Target, an FMN-binding negative transcriptional regulator from Sphingomonas: MHPNPAFRWIDDPALRAFISNASFAIIAIVVEGRVMTAQAPLVFDAEGNPAFHLARANPVVPHLDGGPVLATILGEHGYISPDWYGTADQVPTWNYRLVEIEGVARRLDEAGLIDQLDRLSATQEALLAPKTAWTREKMAPARFGAMTRAITGFAIEAATIRGTAKLGQNKSAAEAAGAIAGLRALGRHALAAEMETAR

Starting binder, a 120-residue nanobody: QVQLQESGGGLVQPGGSLRLSCTASESDDYIANMGWYRQISGKERELVARINLIYSSIDYSDSVKGRFTITRDNTKNTVYLQMNSLKRGDTAVYYCNAIIFHNYILYSIWGQGTQVTVSS

Folding the sequences together gives this model.
Amino acid sequence: MHPNPAFRWIDDPALRAFISNASFAIIAIVVEGRVMTAQAPLVFDAEGNPAFHLARANPVVPHLDGGPVLATILGEHGYISPDWYGTADQVPTWNYRLVEIEGVARRLDEAGLIDQLDRLSATQEALLAPKTAWTREKMAPARFGAMTRAITGFAIEAATIRGTAKLGQNKSAAEAAGAIAGLRALGRHALAAEMETAR
Amino acid sequence: QVQLQESGGGLVQPGGSLRLSCTASESDDYIANMGWYRQISGKERELVARINLIYSSIDYSDSVKGRFTITRDNTKNTVYLQMNSLKRGDTAVYYCNAIIFHNYILYSIWGQGTQVTVSS
């Protein structure tokens, strides 16, 4: 978490929408003093817990249940040249949007796993409109069953969700405009638009 | 839940202009995206313009770039499509679309559509 309060992202509905939209997380745990990671999309269950699944053979799987977990989703990010601000004594930096999710992993039963898969598909397929959404009804039930036996589902319970939006909010309007123009000249339109929204 | 109310369609001559509006009803749901799609008779629904309301990023189809502009009024949950230099090929039903976050799922919802006819 970035310590500057100007970069604190505290709008809770927006954080949850971001998690569902961006989805793909790096999941970190500590096992006997060593950091281990996995990568998976997140989706919320019906109770609002973030949830994910991993291949059963993933090395983190035996260590997850009942243990602390940190999941991180990185959004738009990029280098900001101090020359773009148009003022003296500026330093180079990265601007970025990021969400951290910290809690305790709990292994899901089969019903919980299936619910997670359906919710993930529904959420991701909604983003593909106007395409007719894919659903698992297009799969043979036996194939679906075989696929679910190859994976293990988890929920992150008692989750604390924290966001960082470091987007030049601490700069003057003119300084921010200069950085936005620099990003746009390089074709970095998504990050430039995020800097505009943050103001 | 969230409902979309479209307005502004109609009949216009080639070279003319129209402004479409789409207002999302008030609700506790978060609106992640809003935009406009169109269906030309005999064709599939296609993107016209879309704004991501989390990031304020904007996408236009190539066929409307430089002629159409999507804008947002944050105070009213409204997006507008300013349509300039209209051509007969722009004749279509125009649909508002939103991606909403409801009950921890993203949903795609649609307006009922508004007809735009470009004819002499």
């Amino acid at each position: 978490m970035h310590p500057n309060p100007a970069f604190r992202w505290i709008d809770d509905p927006a954080l949850r929408a971001f998690i569902s939209n961006a989805s793909f997380a790096i999941i970190a745990i500590v096992v006997e003093g060593r950091v281990m990671t996995a990568q998976a999309p997140l989706v919320f269950d019906a109770e609002g817990n973030p949830a994910f699944h991993l291949a059963r053979a993933n090395p983190v799987v035996p260590h997850l249940d009942g243990g602390p977990v940190l999941a991180t989703i990185l959004g738009e990010h990029g280098y900001i040249s101090p020359d773009w601000y148009g003022t003296a004594d500026q330093v180079p930096t990265w601007n970025y949007r990021l969400v951290e999710i910290e809690g305790v992993a709990r292994r899901l039963d089969e019903a919980g796993l299936i619910d997670q898969l359906d919710r993930l598909s529904a959420t991701q397929e909604a983003l593909l409109a106007p395409k007719t959404a894919w659903t698992r009804e297009k799969m043979a039930p036996a194939r679906f069953g075989a696929m679910t036996r190859a994976i293990t589902g988890f929920a992150i319970e008692a989750a604390t969700i924290r966001g960082t939006a470091k987007l030049g909010q601490n700069k003057s309007a003119a300084e921010a405009a200069g950085a936005i123009a620099g990003l746009r000249a390089l074709g970095r339109h998504a990050l430039a638009a995020e800097m505009e929204t943050a103001r | 839940q969230v409902q979309l109310q479209e307005s502004g369609g109609g009949l216009v001559q080639p070279g003319g202009s129209l402004r479409l509006s789409c207002t999302a009803s008030e609700s506790d749901d978060y609106i992640a995206n809003m935009g406009w799609y169109r269906q030309i008779s005999g064709k599939e629904r296609e993107l016209v313009a879309r704004i991501n309301l989390i990031y304020s990023s904007i996408d236009y189809s190539d066929s409307v770039k430089g002629r159409f502009t999507i804008t947002r009024d944050n105070t009213k949950n409204t997006v507008y499509l300013q349509m300039n230099s209209l051509k007969r090929g722009d004749t279509a039903v125009y649909y508002c679309n939103a991606i909403i976050f409801h009950n921890y799922i993203l949903y795609s919802i649609w307006g009922q559509g508004t007809q735009v006819t470009v004819s002499s």

The site spans target helices bearing Pro13 to Asn21, Arg119 to Leu127 and Ala193 to Thr197, along with strand residues Phe44 and Arg97 and nearby loops. Residues are numbered sequentially along each chain, not by an antibody scheme. All structures and effects reported here are computed, not measured.

The first trial swaps Phe101Val in the binder's CDR3, and predicted affinity falls sharply. The phenylalanine lies against target Arg16, Ala17, Ser20 and Phe44, whereas the variant cannot be placed reliably. The short, branched valine probably cannot fill the same space.

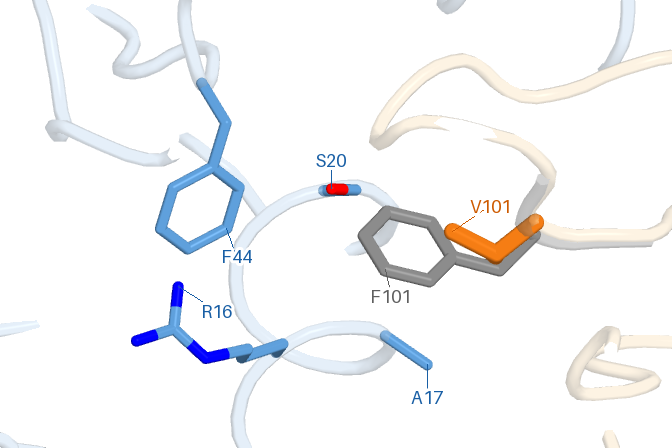
Phe101Val near target Arg16, Ala17, Ser20 and Phe44, with the old side chain gray, the new one orange and the target's residues blue. Throughout, dashed lines are the polar contacts of just the one model drawn; some don't hold up in repeat predictions, and the text doesn't count them.

Tyr104Ser + Leu106Val, both in CDR3, gives a much poorer predicted binder. Tyr104 covers target Phe44, Ala46 and Gly48, while Leu106 meets target Ser20, Asn21, Thr123 and Leu127 and makes a backbone hydrogen bond to Thr123. The variant has no dependable pose. Both swaps remove nonpolar surface, and either could be responsible.

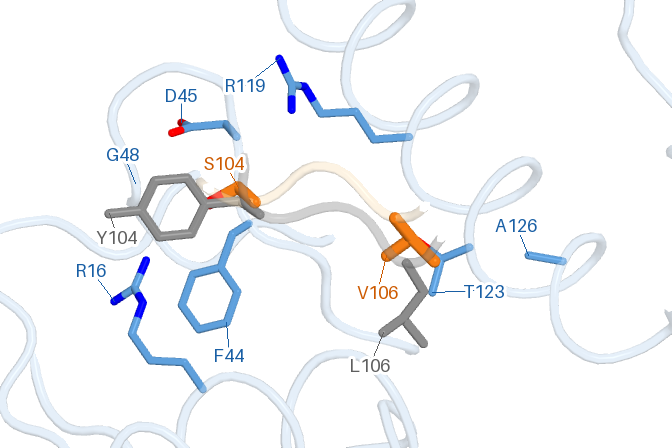
Tyr104Ser + Leu106Val with target Phe44, Gly48, Arg119 and Thr123.

With Ile99Tyr + Tyr104Met in CDR3, the predicted effect is strongly negative. Ile99 originally touches target Leu127, but the variant's binding mode is uncertain. Tyrosine may crowd that spot, or flexible methionine may substitute badly for the ring at 104.

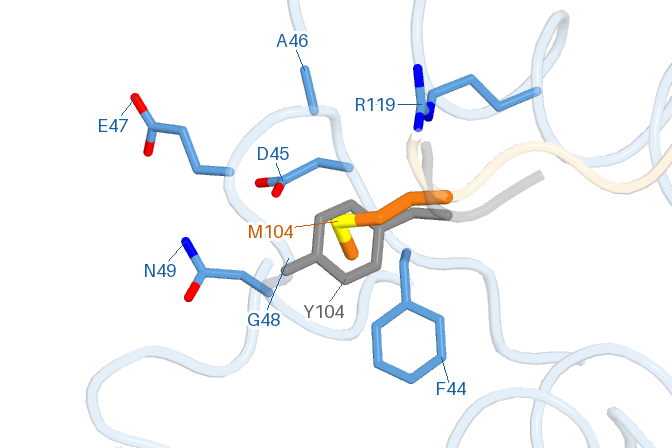
Tyr104Met, laid onto the earlier design's pose, with target Phe44, Ala46 and Gly48.

Asn97Ser, at the base of CDR3, comes out behind in the prediction. The asparagine only grazes target Ala129, and serine makes no stable contact. Binder Tyr37 gains a hydrogen bond to the Ala129 backbone, while binder Ser108 loses target Ala126. Asn97 may therefore matter by supporting the loop's shape.

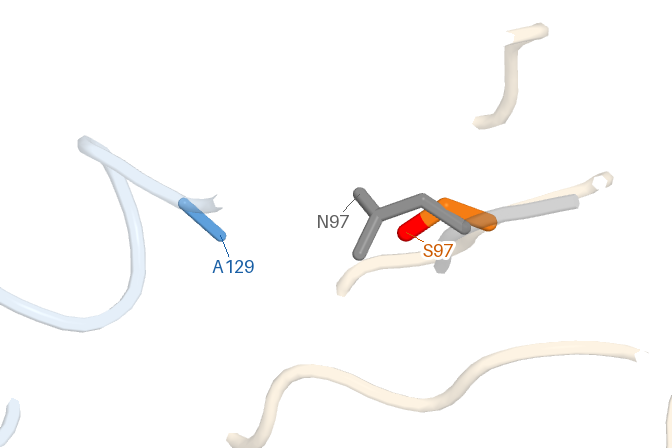
Asn97Ser beside target Ala129.

Tyr104Ser + Ser108Thr is expected to reduce affinity greatly. Ser108, late in CDR3, rests against target Ala126, but the variant yields no trustworthy structure to compare. Loss of Tyr104 now recurs in three heavily penalized pairs, which casts suspicion on that swap without isolating it.

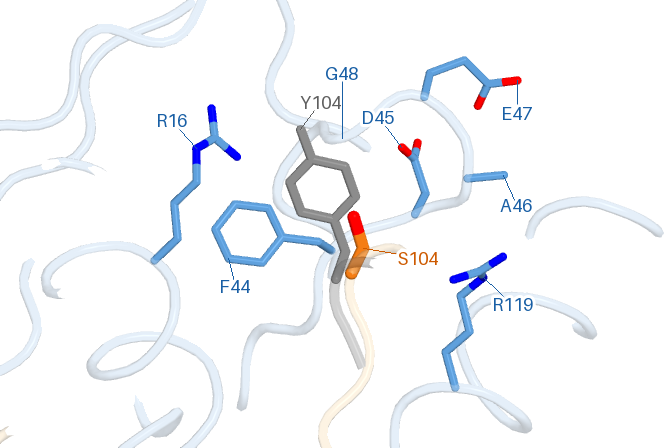
Tyr104Ser with target Arg16, Phe44, Ala46 and Gly48.

For Ile105Leu + Ser108Asn in CDR3, predicted affinity rises. Leucine keeps isoleucine's contact with target Arg119, and Asn108 replaces simple contact with a hydrogen bond to the backbone of target Ala126. Binder Ser56 also picks up target Ala193, while Leu106 loses target Asn21. The new bond is a plausible contributor, though the swaps are not tested apart. This variant becomes the working design.

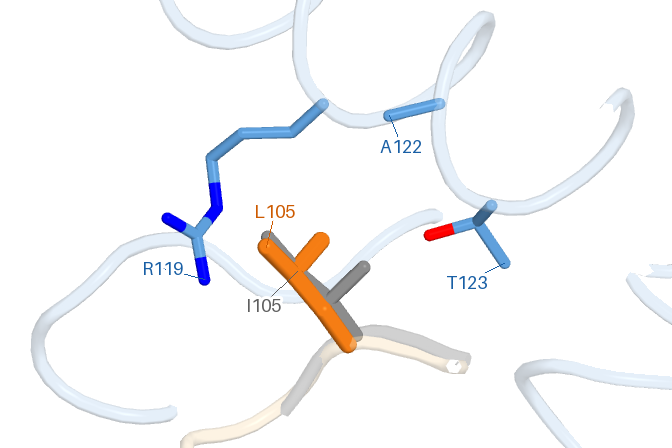
Ile105Leu with target Arg119, Ala122 and Thr123.

Leu105Asn + Asn108Pro is a poorer predicted binder than the working design. Position 105 trades its contact with target Arg119 for a hydrogen bond to target Thr123. Proline still touches target Ala126 but cannot donate a hydrogen bond to it. The new polar contact apparently does not make up for the losses.

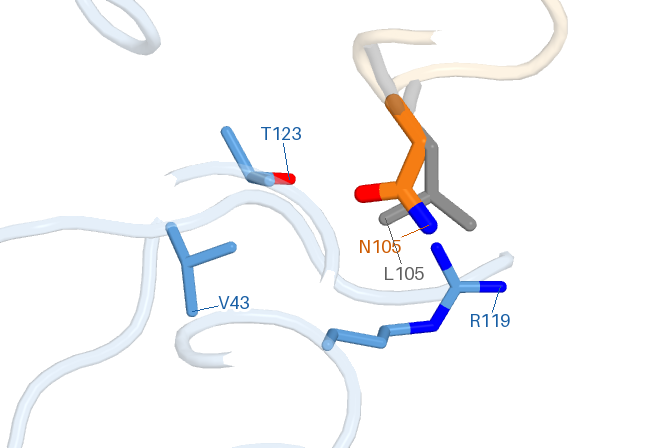
Leu105Asn with target Val43, Arg119 and Thr123.

Asn52Leu + Phe101Leu leaves predicted affinity essentially unchanged, and the pair is not kept. In CDR2, either residue at 52 only brushes target Asn21. Leu101 retains target Arg16 and Ala17 but gives up Ser20 and Phe44. Unless Leu52 is compensating, a ring at 101 seems dispensable, with leucine supplying reach that valine lacks.

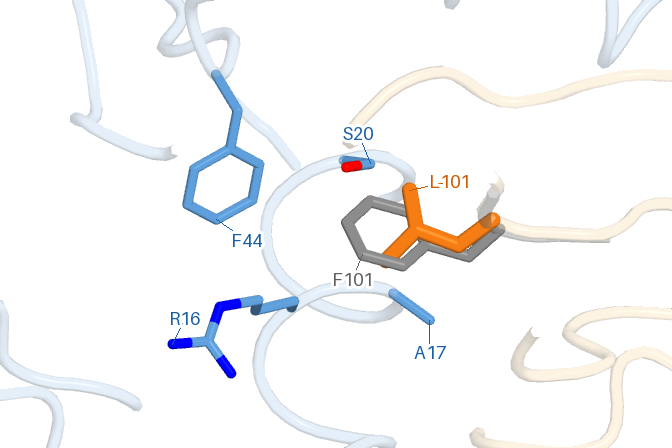
Phe101Leu with target Arg16, Ala17, Ser20 and Phe44.

Asn108His comes out far behind in the prediction. Histidine preserves the hydrogen bond to the target Ala126 backbone and adds contact with Ala126 and Ala129. Binder Tyr55 and Ser56 gain contacts too, while framework Trp110 loses target Pro130. The bulkier ring may displace this edge of the interface, but the contacts do not explain so large a drop.

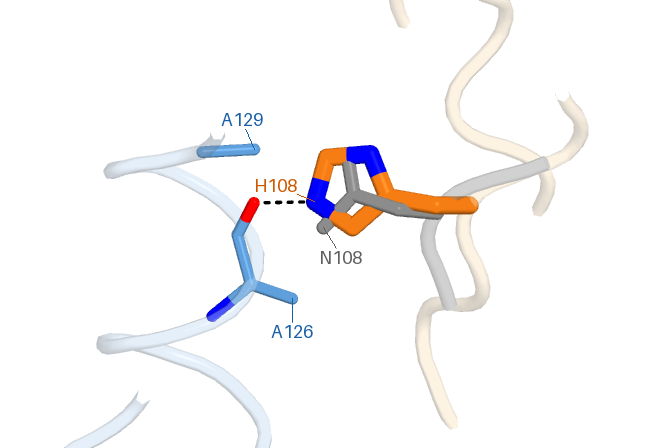
Asn108His with target Ala126 and Ala129.

The predicted effect of Tyr30Ile, in CDR1, is neutral. Isoleucine keeps target Pro13 and Ala17 but loses Ala14. Elsewhere, binder Arg50 bonds to the target Leu127 backbone, Asn52 bonds to target Asn21, and Ser56 reaches target Glu194. A smaller nonpolar residue seems adequate here, but the working design retains tyrosine.

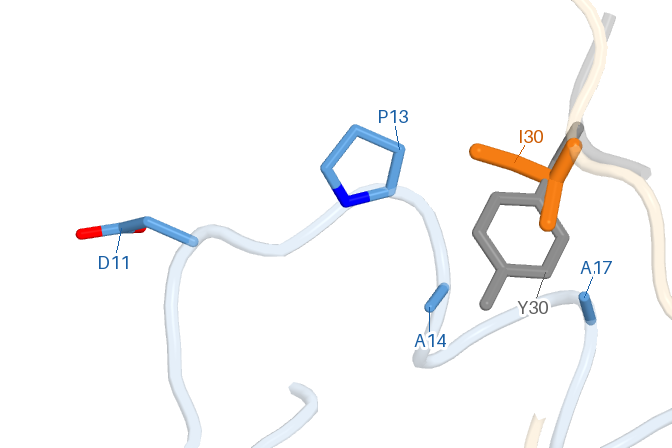
Tyr30Ile with target Pro13, Ala14 and Ala17.

Leu106Phe is expected to enhance affinity. The ring keeps leucine's contacts with target Ser20, Thr123 and Leu127 and extends to Ala17 and Asn21, probably filling the space between the two helices more completely. Binder Tyr55 shifts from target Glu194 toward Asn21 and the Ala22 backbone, and Ser56 gains Glu194. Phe106 joins the working design.

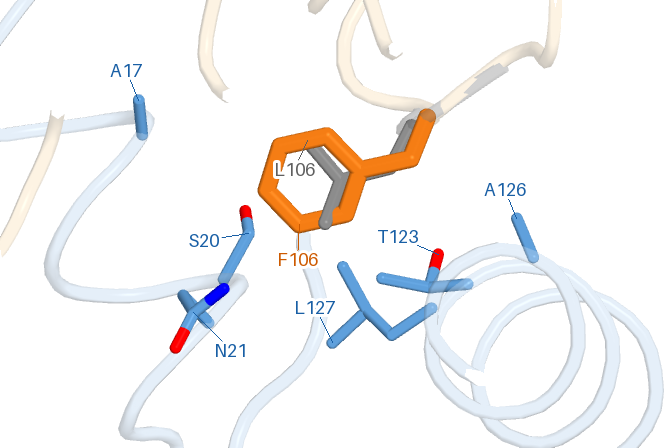
Leu106Phe with target Ala17, Ser20, Asn21, Thr123 and Leu127.

After Phe106Leu + Asn108Glu, predicted affinity falls steeply. Leucine relinquishes target Ala17 and Asn21, and glutamate merely skims target Ala126 and Ala129. Binder Ile99 loses target Leu127, and CDR2 sheds contacts as well. The fall exceeds what reversing the previous swap would suggest, so Glu108 probably contributes: its carboxylate cannot donate a hydrogen bond to a backbone carbonyl.

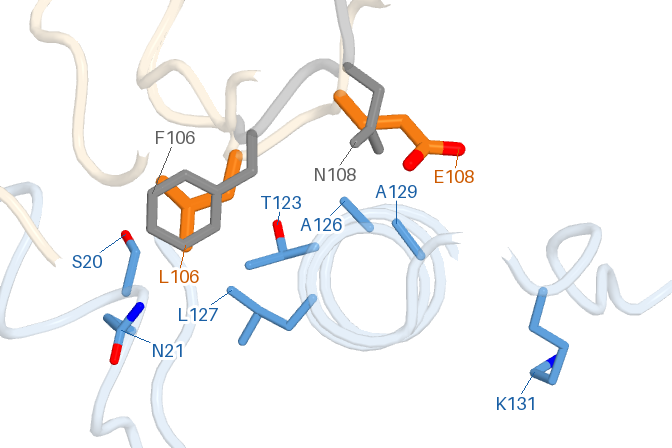
Phe106Leu + Asn108Glu with target Asn21, Thr123, Ala126, Leu127 and Ala129.

Ser56Thr + Tyr104Ala has a large negative predicted effect. In CDR2, Ser56 touches target Ala193 and Glu194 and hydrogen-bonds to Thr197, whereas threonine keeps only plain contact with Thr197. Of Tyr104's current target partners, Arg16, Phe44 and Gly48, alanine retains just Phe44. Binder Asn103 also loses its backbone hydrogen bond to target Arg119, hinting that the tyrosine steadies the loop tip.

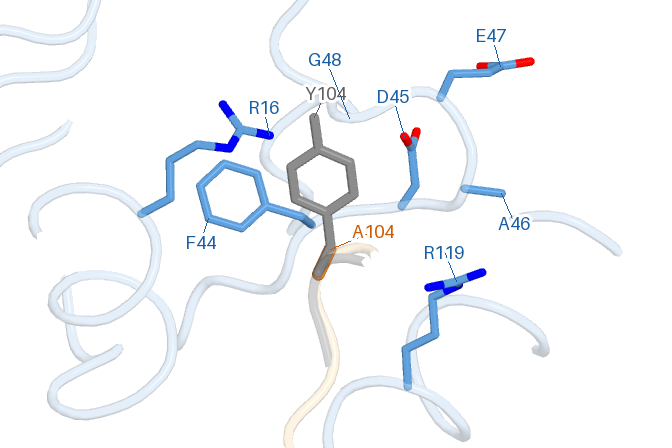
Tyr104Ala with target Arg16, Phe44, Gly48 and Arg119.

Asn33Leu + Tyr55Val comes out ahead in the prediction. In CDR1, Leu33 lightly touches target Asn21 and Leu127, where asparagine has no lasting partner. In CDR2, Val55 keeps target Phe18 and exchanges tyrosine's hydrogen bonds to Asn21 and the Ala22 backbone for contact with Arg97 and Glu194. Binder Ile54 reaches target Trp9, and Ser56 loses Ala193 and Glu194. The Arg50 and Asn52 hydrogen bonds seen with Tyr30Ile reappear. A closer nonpolar fit may underlie the gain, although neither swap can be credited alone. Both enter the working design.

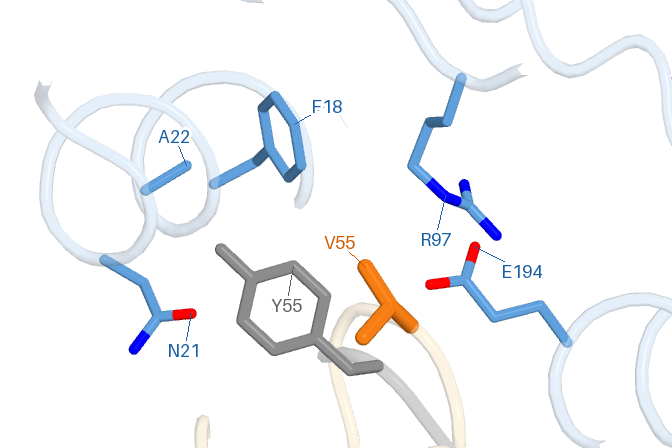
Tyr55Val with target Phe18, Asn21, Ala22, Arg97 and Glu194.

Ser57Met, in CDR2, makes no appreciable difference to predicted affinity and is not adopted. Serine grazes target Ala193, whereas methionine lies against Ala190. Binder Ser56 regains target Ala193 and Glu194, but Ile54 loses Trp9 and Val55 loses Arg97 and Glu194, so the changes may cancel.

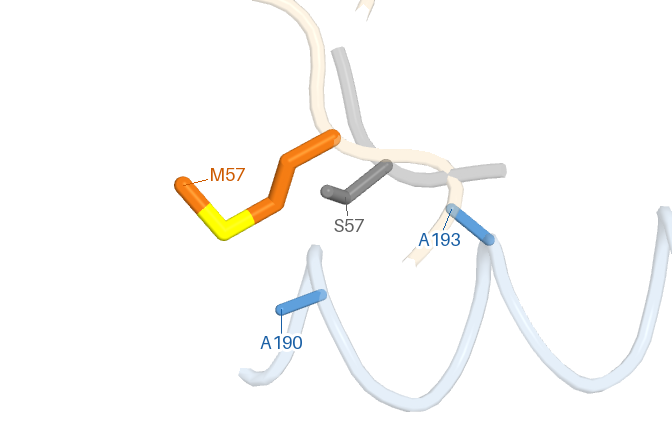
Ser57Met with target Ala190 and Ala193.

The best design overall carries Asn33Leu + Tyr55Val + Ile105Leu + Leu106Phe + Ser108Asn. It is a far better predicted binder than the starting nanobody, with a confidently modelled interface.

Final sequence: QVQLQESGGGLVQPGGSLRLSCTASESDDYIALMGWYRQISGKERELVARINLIVSSIDYSDSVKGRFTITRDNTKNTVYLQMNSLKRGDTAVYYCNAIIFHNYLFYNIWGQGTQVTVSS

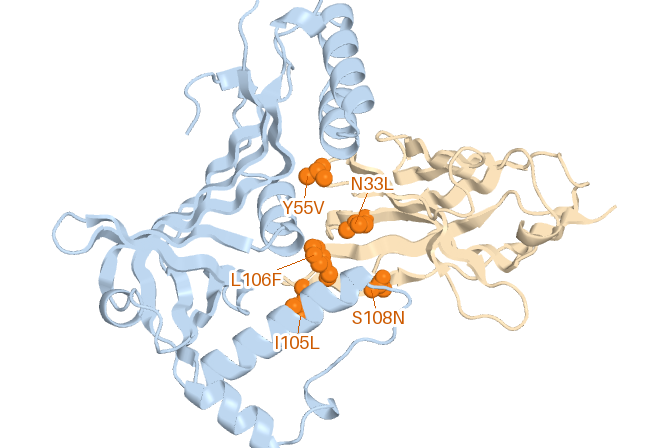
The final complex, with the target pale blue, the binder pale orange and the side chains that differ from the start as orange spheres.

Against this target, the predictions favor a CDR3 built around large nonpolar side chains. Binder position 106 prefers phenylalanine, bridging target Ala17, Ser20 and Asn21 to Thr123 and Leu127. Position 101 suits phenylalanine, or possibly leucine, over target Arg16 and Ala17. Position 104 is best left as tyrosine against target Phe44 and Gly48, since every pair that replaces it fares much worse. Leu105 beside target Arg119 is favored together with Asn108, a compact hydrogen-bond donor to the target Ala126 backbone.

Outside CDR3, the favored arrangement pairs Leu33 with Val55, sets Ile54 and Val55 against target Phe18, and keeps Ser56 bonded to target Thr197. Framework Tyr37, Arg45 and Trp110 surround target Pro130, while positions 30 and 57 tolerate the swaps tried. The predictions argue against valine at 101, serine at 97, histidine at 108 and, less directly, glutamate or proline at 108. Added contacts alone do not ensure higher predicted affinity.